A proline in a short loop marked the binding site on the target, a bacterial globin domain-containing protein. Around it lay a largely nonpolar helical surface with acidic residues at its edges.

Target sequence: MALTDKDIALVRETLALVLPIADAAAEMFYQHLFEIAPEVRPLFKGDIKKQGAMLMSSIKLAVDNINKPEVLLPTIQKLGERHAKYAVQEEHYTTVGHALLWTLEQGLADAFTDDVKKAWAATYTTLACEMIKAQRAVIE

Starting minibinder (84 residues): NKKGKNGKLTSAEIDEKYAQLLARMDKKLEAMSKEALKEVDEDESLSEEEKKEEKKKVRRRLIIQKRIAKAIVQYLKDNAHANQ

Predicted starting complex, target first:
Amino acid sequence: MALTDKDIALVRETLALVLPIADAAAEMFYQHLFEIAPEVRPLFKGDIKKQGAMLMSSIKLAVDNINKPEVLLPTIQKLGERHAKYAVQEEHYTTVGHALLWTLEQGLADAFTDDVKKAWAATYTTLACEMIKAQRAVIE
Amino acid sequence: NKKGKNGKLTSAEIDEKYAQLLARMDKKLEAMSKEALKEVDEDESLSEEEKKEEKKKVRRRLIIQKRIAKAIVQYLKDNAHANQ
């Protein structure tokens, strides 16, 4: 499933709505993530507010460069390698994706149309697949 | 306001904390919207009709963003009450 130009535009437009309030959105994301999967909390050491700001910055960087693999892939690959070091499991990517989509749905409300949902799901799946590939390369 | 016993916030303190958070978020969004409107007015590449349409988009974005901020703050506040 390749990302279309429409998918990328929808993700960028809706991300722009949230970025000015990204700290609060990230806090909501982590609260929901830890509610549905408390076992992942040890993977998120340190200050949740700072980790939230870093998460939102990473999402923005990835989305800005989603159609520029020469810029995106080295960054995604380093992130996947780091996740392998901290024993991140592949099913954690699915759980994080669900929490992300849930957070966007709650925050965007009626702006979270079916097309927006599909675009975000496709975008996250693309990024997660690249991170899993990098993680697998470190392990074996 | 003082915290309750063991550093936990009372219900009233939680309400005040999240009202202040929303006010700060609203102020930030309003400032960004005001700057965006100013940038539209200063854009000499736009006709007067194009400026009118761009300002309409900027104002609609602010309405949407404030609704998003309110929804997020409500969720965080409800969760804080549940964890008292």
């Amino acid at each position: 499933m390749a990302l279309t130009d429409k998918d990328i535009a929808l993700v960028r437009e809706t991300l722009a709505l949230v970025l000015p309030i990204a700290d609060a959105a990230a806090e909501m994301f982590y609260q929901h993530l830890f509610e549905i999967a408390p076992e992942v909390r040890p993977l998120f050491k340190g200050d949740i507010k700072k980790q939230g700001a870093m998460l939102m910055s990473s999402i923005k960087l990835a989305v800005d460069n989603i159609n520029k693999p020469e810029v995106l892939l080295p960054t995604i690959q380093k992130l996947g390698e780091r996740h392998a070091k901290y024993a991140v499991q592949e099913e954690h990517y699915t759980t994080v994706g669900h929490a992300l989509l849930w957070t966007l749905e709650q925050g965007l409300a009626d702006a979270f149309t079916d097309d927006v949902k599909k675009a975000w799901a496709a975008t996250y799946t693309t990024l997660a697949c690249e991170m899993i590939k990098a993680q697998r390369a470190v392990i074996e | 306001n003082k915290k309750g016993k063991n550093g936990k916030l009372t219900s009233a303190e939680i309400d005040e904390k999240y009202a202040q958070l929303l006010a700060r978020m609203d102020k930030k969004l309003e400032a960004m919207s005001k700057e965006a409107l100013k940038e539209v007015d200063e854009d000499e590449s736009l006709s007067e009709e194009e400026k009118k349409e761009e300002k309409k988009k900027v104002r609609r974005r602010l309405i949407i963003q404030k609704r998003i901020a309110k929804a997020i703050v409500q969720y965080l506040k409800d969760n804080a009450h549940a964890n008292q």

The binder's first helix covered that proline, target Pro20, while its second helix ran across the target from Leu17 to Gln31. All structures and outcomes below were computed, and none was tested by experiment. Each trial applied one or more swaps to the template, meaning the best binder up to that point.

## Trial 1: R61N and A71V

Making R61N and A71V together in the second helix gave a predicted gain. Asn61 rested against target Leu17 as the arginine had, and Val71 grazed target Gln106 and Gly107, where alanine had only brushed Gln106. Binder Ala69 and Leu76 lost touch with target Ile21 and Ala24, respectively. These contacts did not explain the gain, and neither swap was tested alone. Both entered the template.

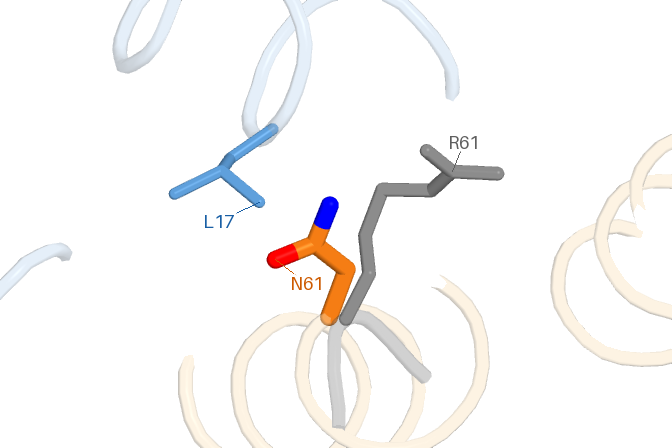
R61N beside target Leu17, with the old side chain in gray, the new one in orange and the target in blue. Throughout, dashed lines are the polar contacts of just the one model drawn; a bond that most other predictions lack is treated as absent in the text.

## Trial 2: M25Y

With M25Y in the first helix, computed binding went up. Tyrosine kept methionine's packing against target Ile21 and Ala24 and added a hydrogen bond to the Ala24 backbone. A ring with a polar tip plausibly suited this partly nonpolar surface. Elsewhere, binder Ala69 and Leu76 regained their lost contacts and Ile68 reached target Leu17, while binder Leu29 left target Ile21. Tyr25 was carried forward.

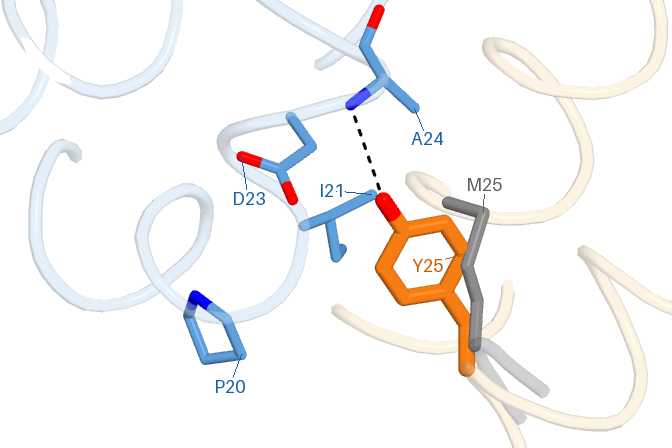
M25Y with target Pro20, Ile21, Asp23 and Ala24.

## Trial 3: R67Y

The second-helix swap R67Y brought a large predicted loss. Arg67 had formed a salt bridge with Asp110 in a target loop, whereas tyrosine lay against neighboring Ala109. Binder Gln65 also lost its hydrogen bond to the backbone of target Leu17. Packing by a neutral ring was apparently a poor substitute for the charge pair, and the template kept Arg67.

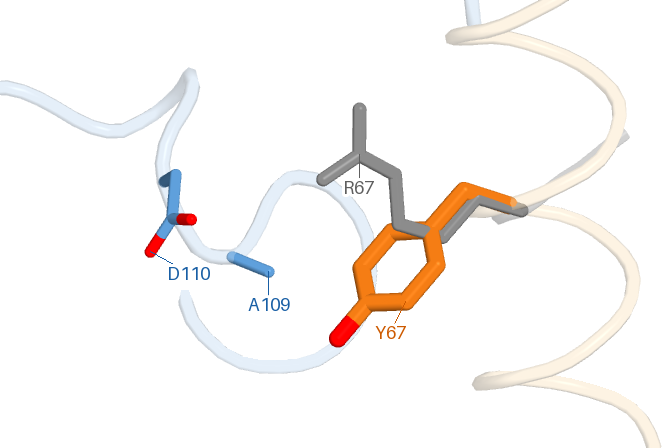
R67Y near target Ala109 and Asp110.

## Trial 4: R67M

R67M, at the same position, left predicted affinity far lower. The variant could not be placed reliably on the target, so its contacts were unknown. Methionine is long and flexible like arginine but uncharged, which again suggested that the salt bridge to target Asp110 mattered. The swap was dropped.

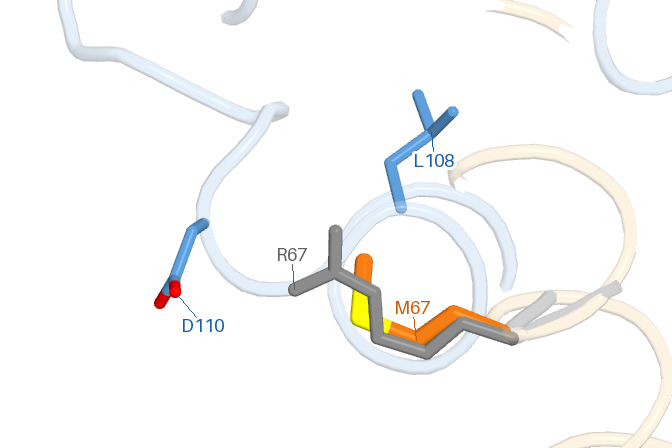
R67M laid onto the template's pose, with target Leu108 and Asp110.

## Trial 5: I68H and V71A

When I68H and V71A were combined in the second helix, computed binding went down sharply. Ile68 had nestled among target Leu17, Ile21, Gly107 and Leu108. Histidine kept Ile21 and Gly107 and reached Val18, but lost both leucines. Binder Ala71 only skimmed target Gln106, and Tyr25 gained a hydrogen bond to target Asp23. A polar ring may have been costly among nonpolar side chains, although removing Val71 could also have contributed. Neither swap was kept.

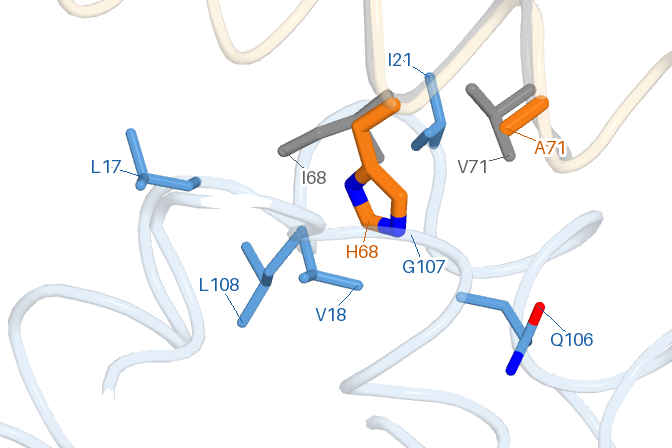
I68H and V71A with target Leu17, Val18, Ile21, Gln106, Gly107 and Leu108.

## Trial 6: L21R and I68A

L21R in the first helix and I68A in the second made predicted affinity higher. Binder Leu21 had made no lasting contact, but arginine formed salt bridges with target Asp23 and Glu27 and leaned on Ala24. The small Ala68 retained only target Gly107. Binder Tyr25 moved its hydrogen bond from the target's Ala24 backbone to Asp23, and binder Ile64 met target Ala111. The new charge pairing probably outweighed the lost packing, though the two effects were not separated. Both swaps joined the template.

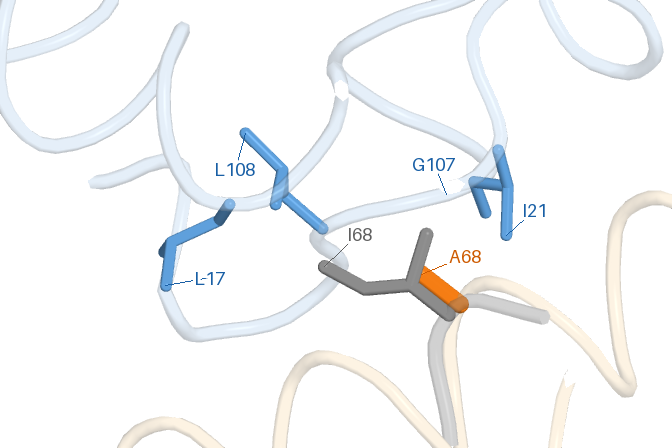
I68A facing target Leu17, Ile21, Gly107 and Leu108.

## Trial 7: R21N and R67S

R21N and R67S, one in each helix, produced a large predicted loss. They replaced the arginines that had paired with target Asp23, Glu27 and Asp110 with short, neutral side chains, and no dependable binding arrangement emerged. Losing Arg67 alone had already been very costly, so the share due to R21N was unclear. Both arginines stayed in the template.

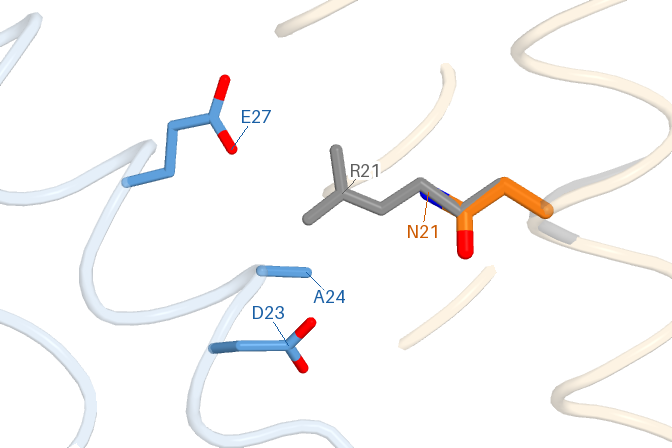
R21N overlaid on the template's pose, with target Asp23, Ala24 and Glu27.

## Trial 8: L29F and L76M

Pairing L29F in the first helix with L76M in the second lowered predicted affinity. Phe29 kept target Pro20 and added Ile21. Met76 still met target Ala24 and Glu27 but lost Met28. Binder Val71 settled against target Gln106, while Arg21 came away from target Ala24. Branched leucine may have fitted against Met28 better than methionine did, but the bulky phenylalanine could not be ruled out as the cause. The template was unchanged.

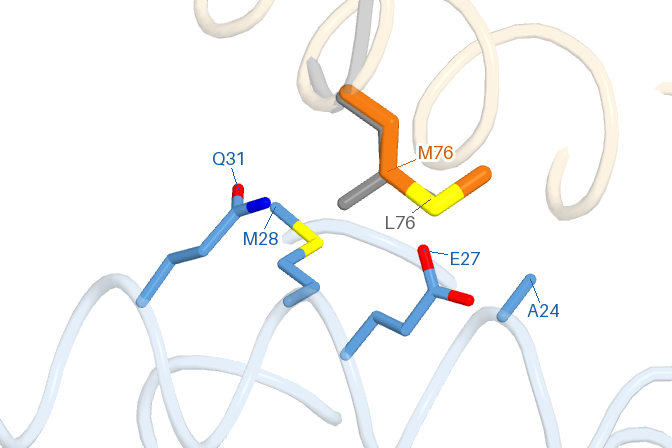
L76M alongside target Ala24, Glu27, Met28 and Gln31.

## Trial 9: L29I and Q65M

After L29I in the first helix and Q65M in the second, computed binding stayed about level. Ile29 touched target Pro20 just as leucine had. Met65 gave up glutamine's hydrogen bond to the target's Leu17 backbone but packed against both Leu17 and Pro20. Binder Arg67 gained a hydrogen bond to the backbone of target Leu108, and Ile72 reached target Ile21. These additions may have offset the missing bond. The swaps were not adopted.

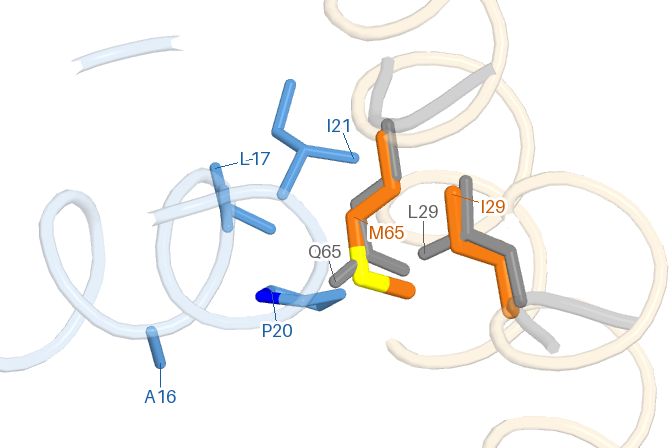
Q65M and L29I around target Ala16, Leu17, Pro20 and Ile21.

## Trial 10: K28L and L76K

K28L in the first helix, together with L76K in the second, sent computed binding far down. Leu28 still lay on target Pro20 but could not make lysine's hydrogen bond to its backbone. Lys76 merely grazed target Glu27 and Gln31, giving up leucine's seat on Ala24, Glu27 and Met28. Binder Val71 gained packing with target Gln106. Despite the nearby acid, position 76 seemed to favor nonpolar packing over charge, though the lost hydrogen bond may have mattered too. Both swaps were discarded.

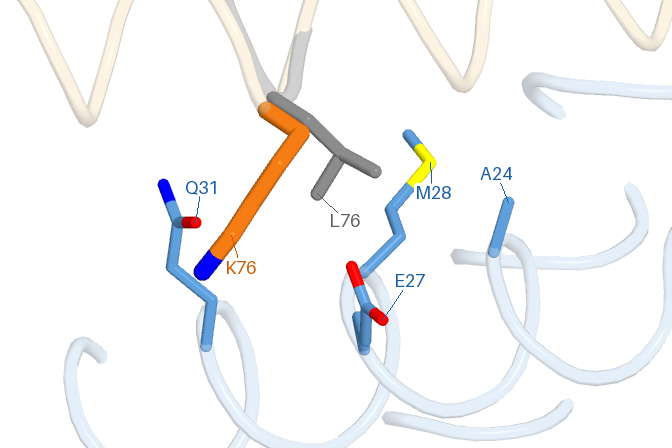
L76K with target Ala24, Glu27, Met28 and Gln31.

## Trial 11: A68M and I72L

The second-helix pair A68M and I72L left predicted affinity about the same. Met68 extended beyond target Gly107 to Leu17, Val18, Ile21 and Leu108. Leu72 kept target Ala24, Ala25 and Met28 and exchanged Gly107 for Ile21, while binder Arg21 lost its packing with target Ala24. Refilling the nonpolar space at position 68 thus brought no evident benefit in this combination. The template retained Ala68 and Ile72.

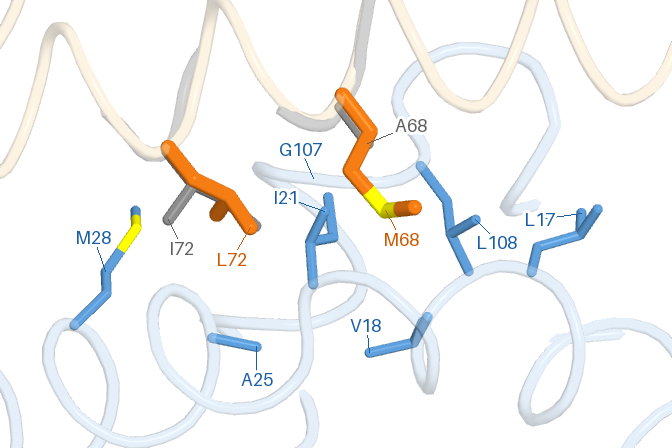
I72L and A68M among target Leu17, Val18, Ile21, Ala25, Met28, Gly107 and Leu108.

## Trial 12: A68R and V71L

A68R and V71L, also in the second helix, resulted in a large predicted loss. Where alanine had touched target Gly107, Arg68 packed against Leu108, hydrogen-bonded to its backbone and formed a salt bridge with Asp110. However, Leu71 made no steady contact, and binder Asn61, Ile64 and Ile72 lost target Leu17, Ala111 and Ala25, respectively. Accommodating the larger side chains may have unseated the helix. Neither was carried forward.

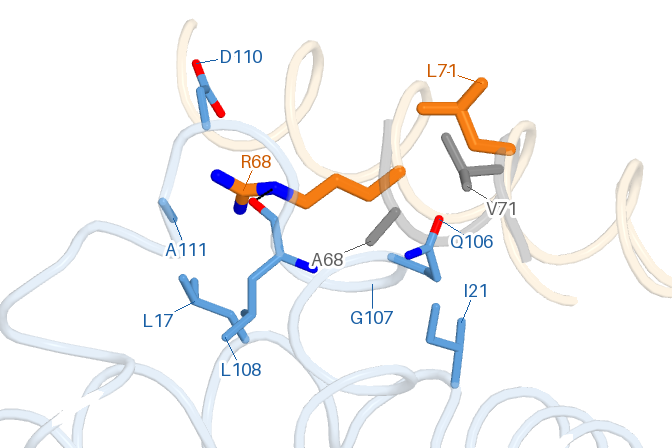
A68R and V71L with target Leu17, Ile21, Gln106, Gly107, Leu108, Asp110 and Ala111.

## Trial 13: M32W and L76A

With M32W in the first helix and L76A in the second, predicted affinity was much lower. Tryptophan, for all its size, contacted only target Pro20, as methionine had. Ala76 lost target Ala24 and Met28 and scarcely reached Glu27. Binder Asn79 also lost its hydrogen bond to target Gln31, although Val71 gained packing with target Gln106. Alanine was probably too short to support this end of the helix, but its effect was not isolated. The template stood.

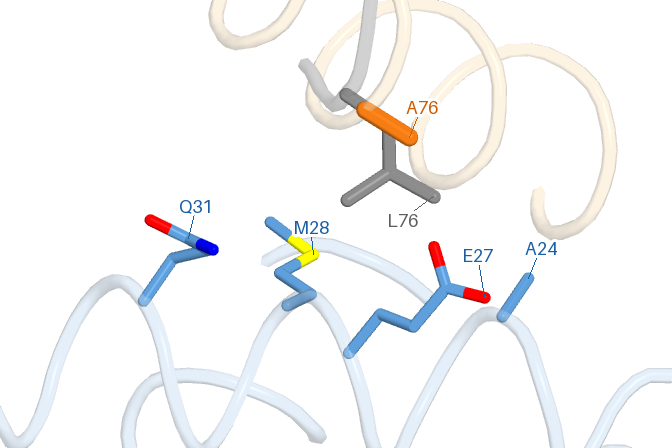
L76A opposite target Ala24, Glu27, Met28 and Gln31.

## Trial 14: Q65F and L76R

Introducing Q65F and L76R into the second helix drove computed binding steeply down. The variant's placement was too uncertain for contacts to be read. Phenylalanine could not supply glutamine's hydrogen bond to target Leu17, and arginine put a charge where leucine had packed against target Ala24, Glu27 and Met28. Either could have been responsible, and both were set aside.

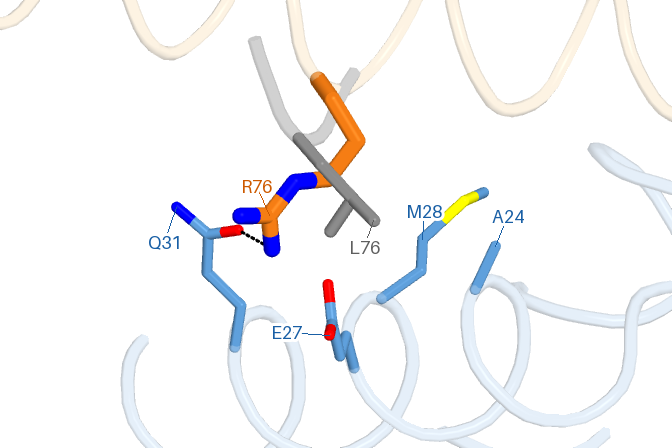
L76R superimposed on the template's pose, with target Ala24, Glu27, Met28 and Gln31.

## Trial 15: Y25L

Y25L in the first helix made little difference to computed binding. Leucine kept target Ile21 but lost tyrosine's packing with Asp23 and Ala24 and its hydrogen bond to Asp23. Binder Leu29 picked up target Ile21, while Arg21 lost its salt bridge to target Asp23 and Ile72 left target Gly107. The contacts did not readily explain the even result, but the tyrosine's hydrogen bond appeared dispensable here. The template kept Tyr25.

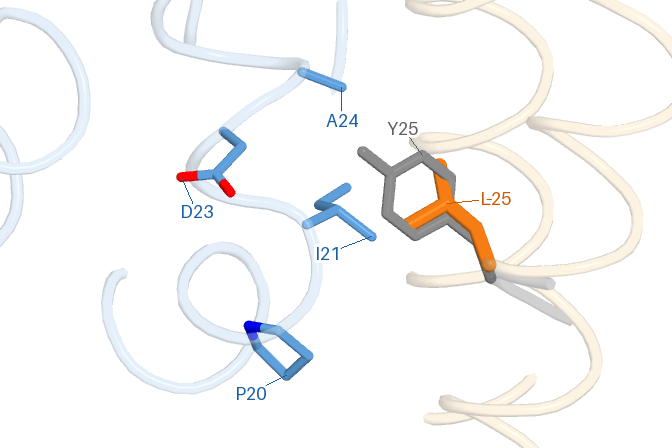
Y25L beside target Pro20, Ile21, Asp23 and Ala24.

## Trial 16: N79Q

N79Q, near the end of the second helix, left predicted affinity essentially unchanged. The longer amide still rested on target Gln31 but no longer hydrogen-bonded to it. A bond at the interface's rim competes with water, which may be why it counted for little. The swap was not taken up.

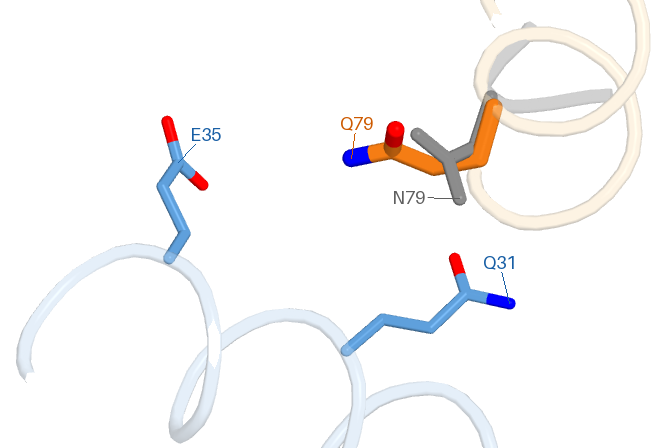
N79Q near target Gln31 and Glu35.

## The best design and what the target favored

The best design was the template from trial 6, carrying L21R, M25Y, R61N, I68A and A71V. Its predicted affinity was far higher than the starting design's, and its interface was modelled with confidence.

Final sequence: NKKGKNGKLTSAEIDEKYAQRLARYDKKLEAMSKEALKEVDEDESLSEEEKKEEKKKVRRNLIIQKRAAKVIVQYLKDNAHANQ

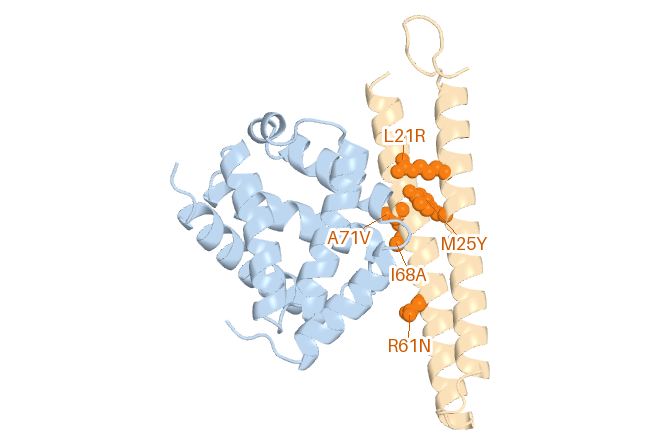
The whole final complex, with the target in pale blue, the binder in pale orange and side chains that differ from the start as orange spheres.

The predictions favored a nonpolar center flanked by positive charges. The clearest preference was for binder Arg67 opposite target Asp110, since neutral replacements gave large predicted losses even as single swaps. Binder Arg21, opposite target Asp23 and Glu27, also looked useful, though it was only tested in pairs.

In the center, binder Lys28, Leu29 and Met32 covered target Pro20, Gln65 held target Leu17, and Ile72, Tyr75 and Leu76 gathered around target Met28. Leucine was the favored choice at binder position 76: every replacement came with a predicted loss, although each accompanied another swap. At binder position 25, tyrosine outperformed methionine, and leucine later did about as well as tyrosine. Position 79 accepted either amide.

Binder position 68 tolerated nonpolar side chains from alanine to methionine, while the variants with histidine or arginine there, both also lacking Val71, fared much worse. Overall, the predictions argued against neutralizing Arg67, shrinking or charging Leu76, and adding polar contacts at the expense of the central packing.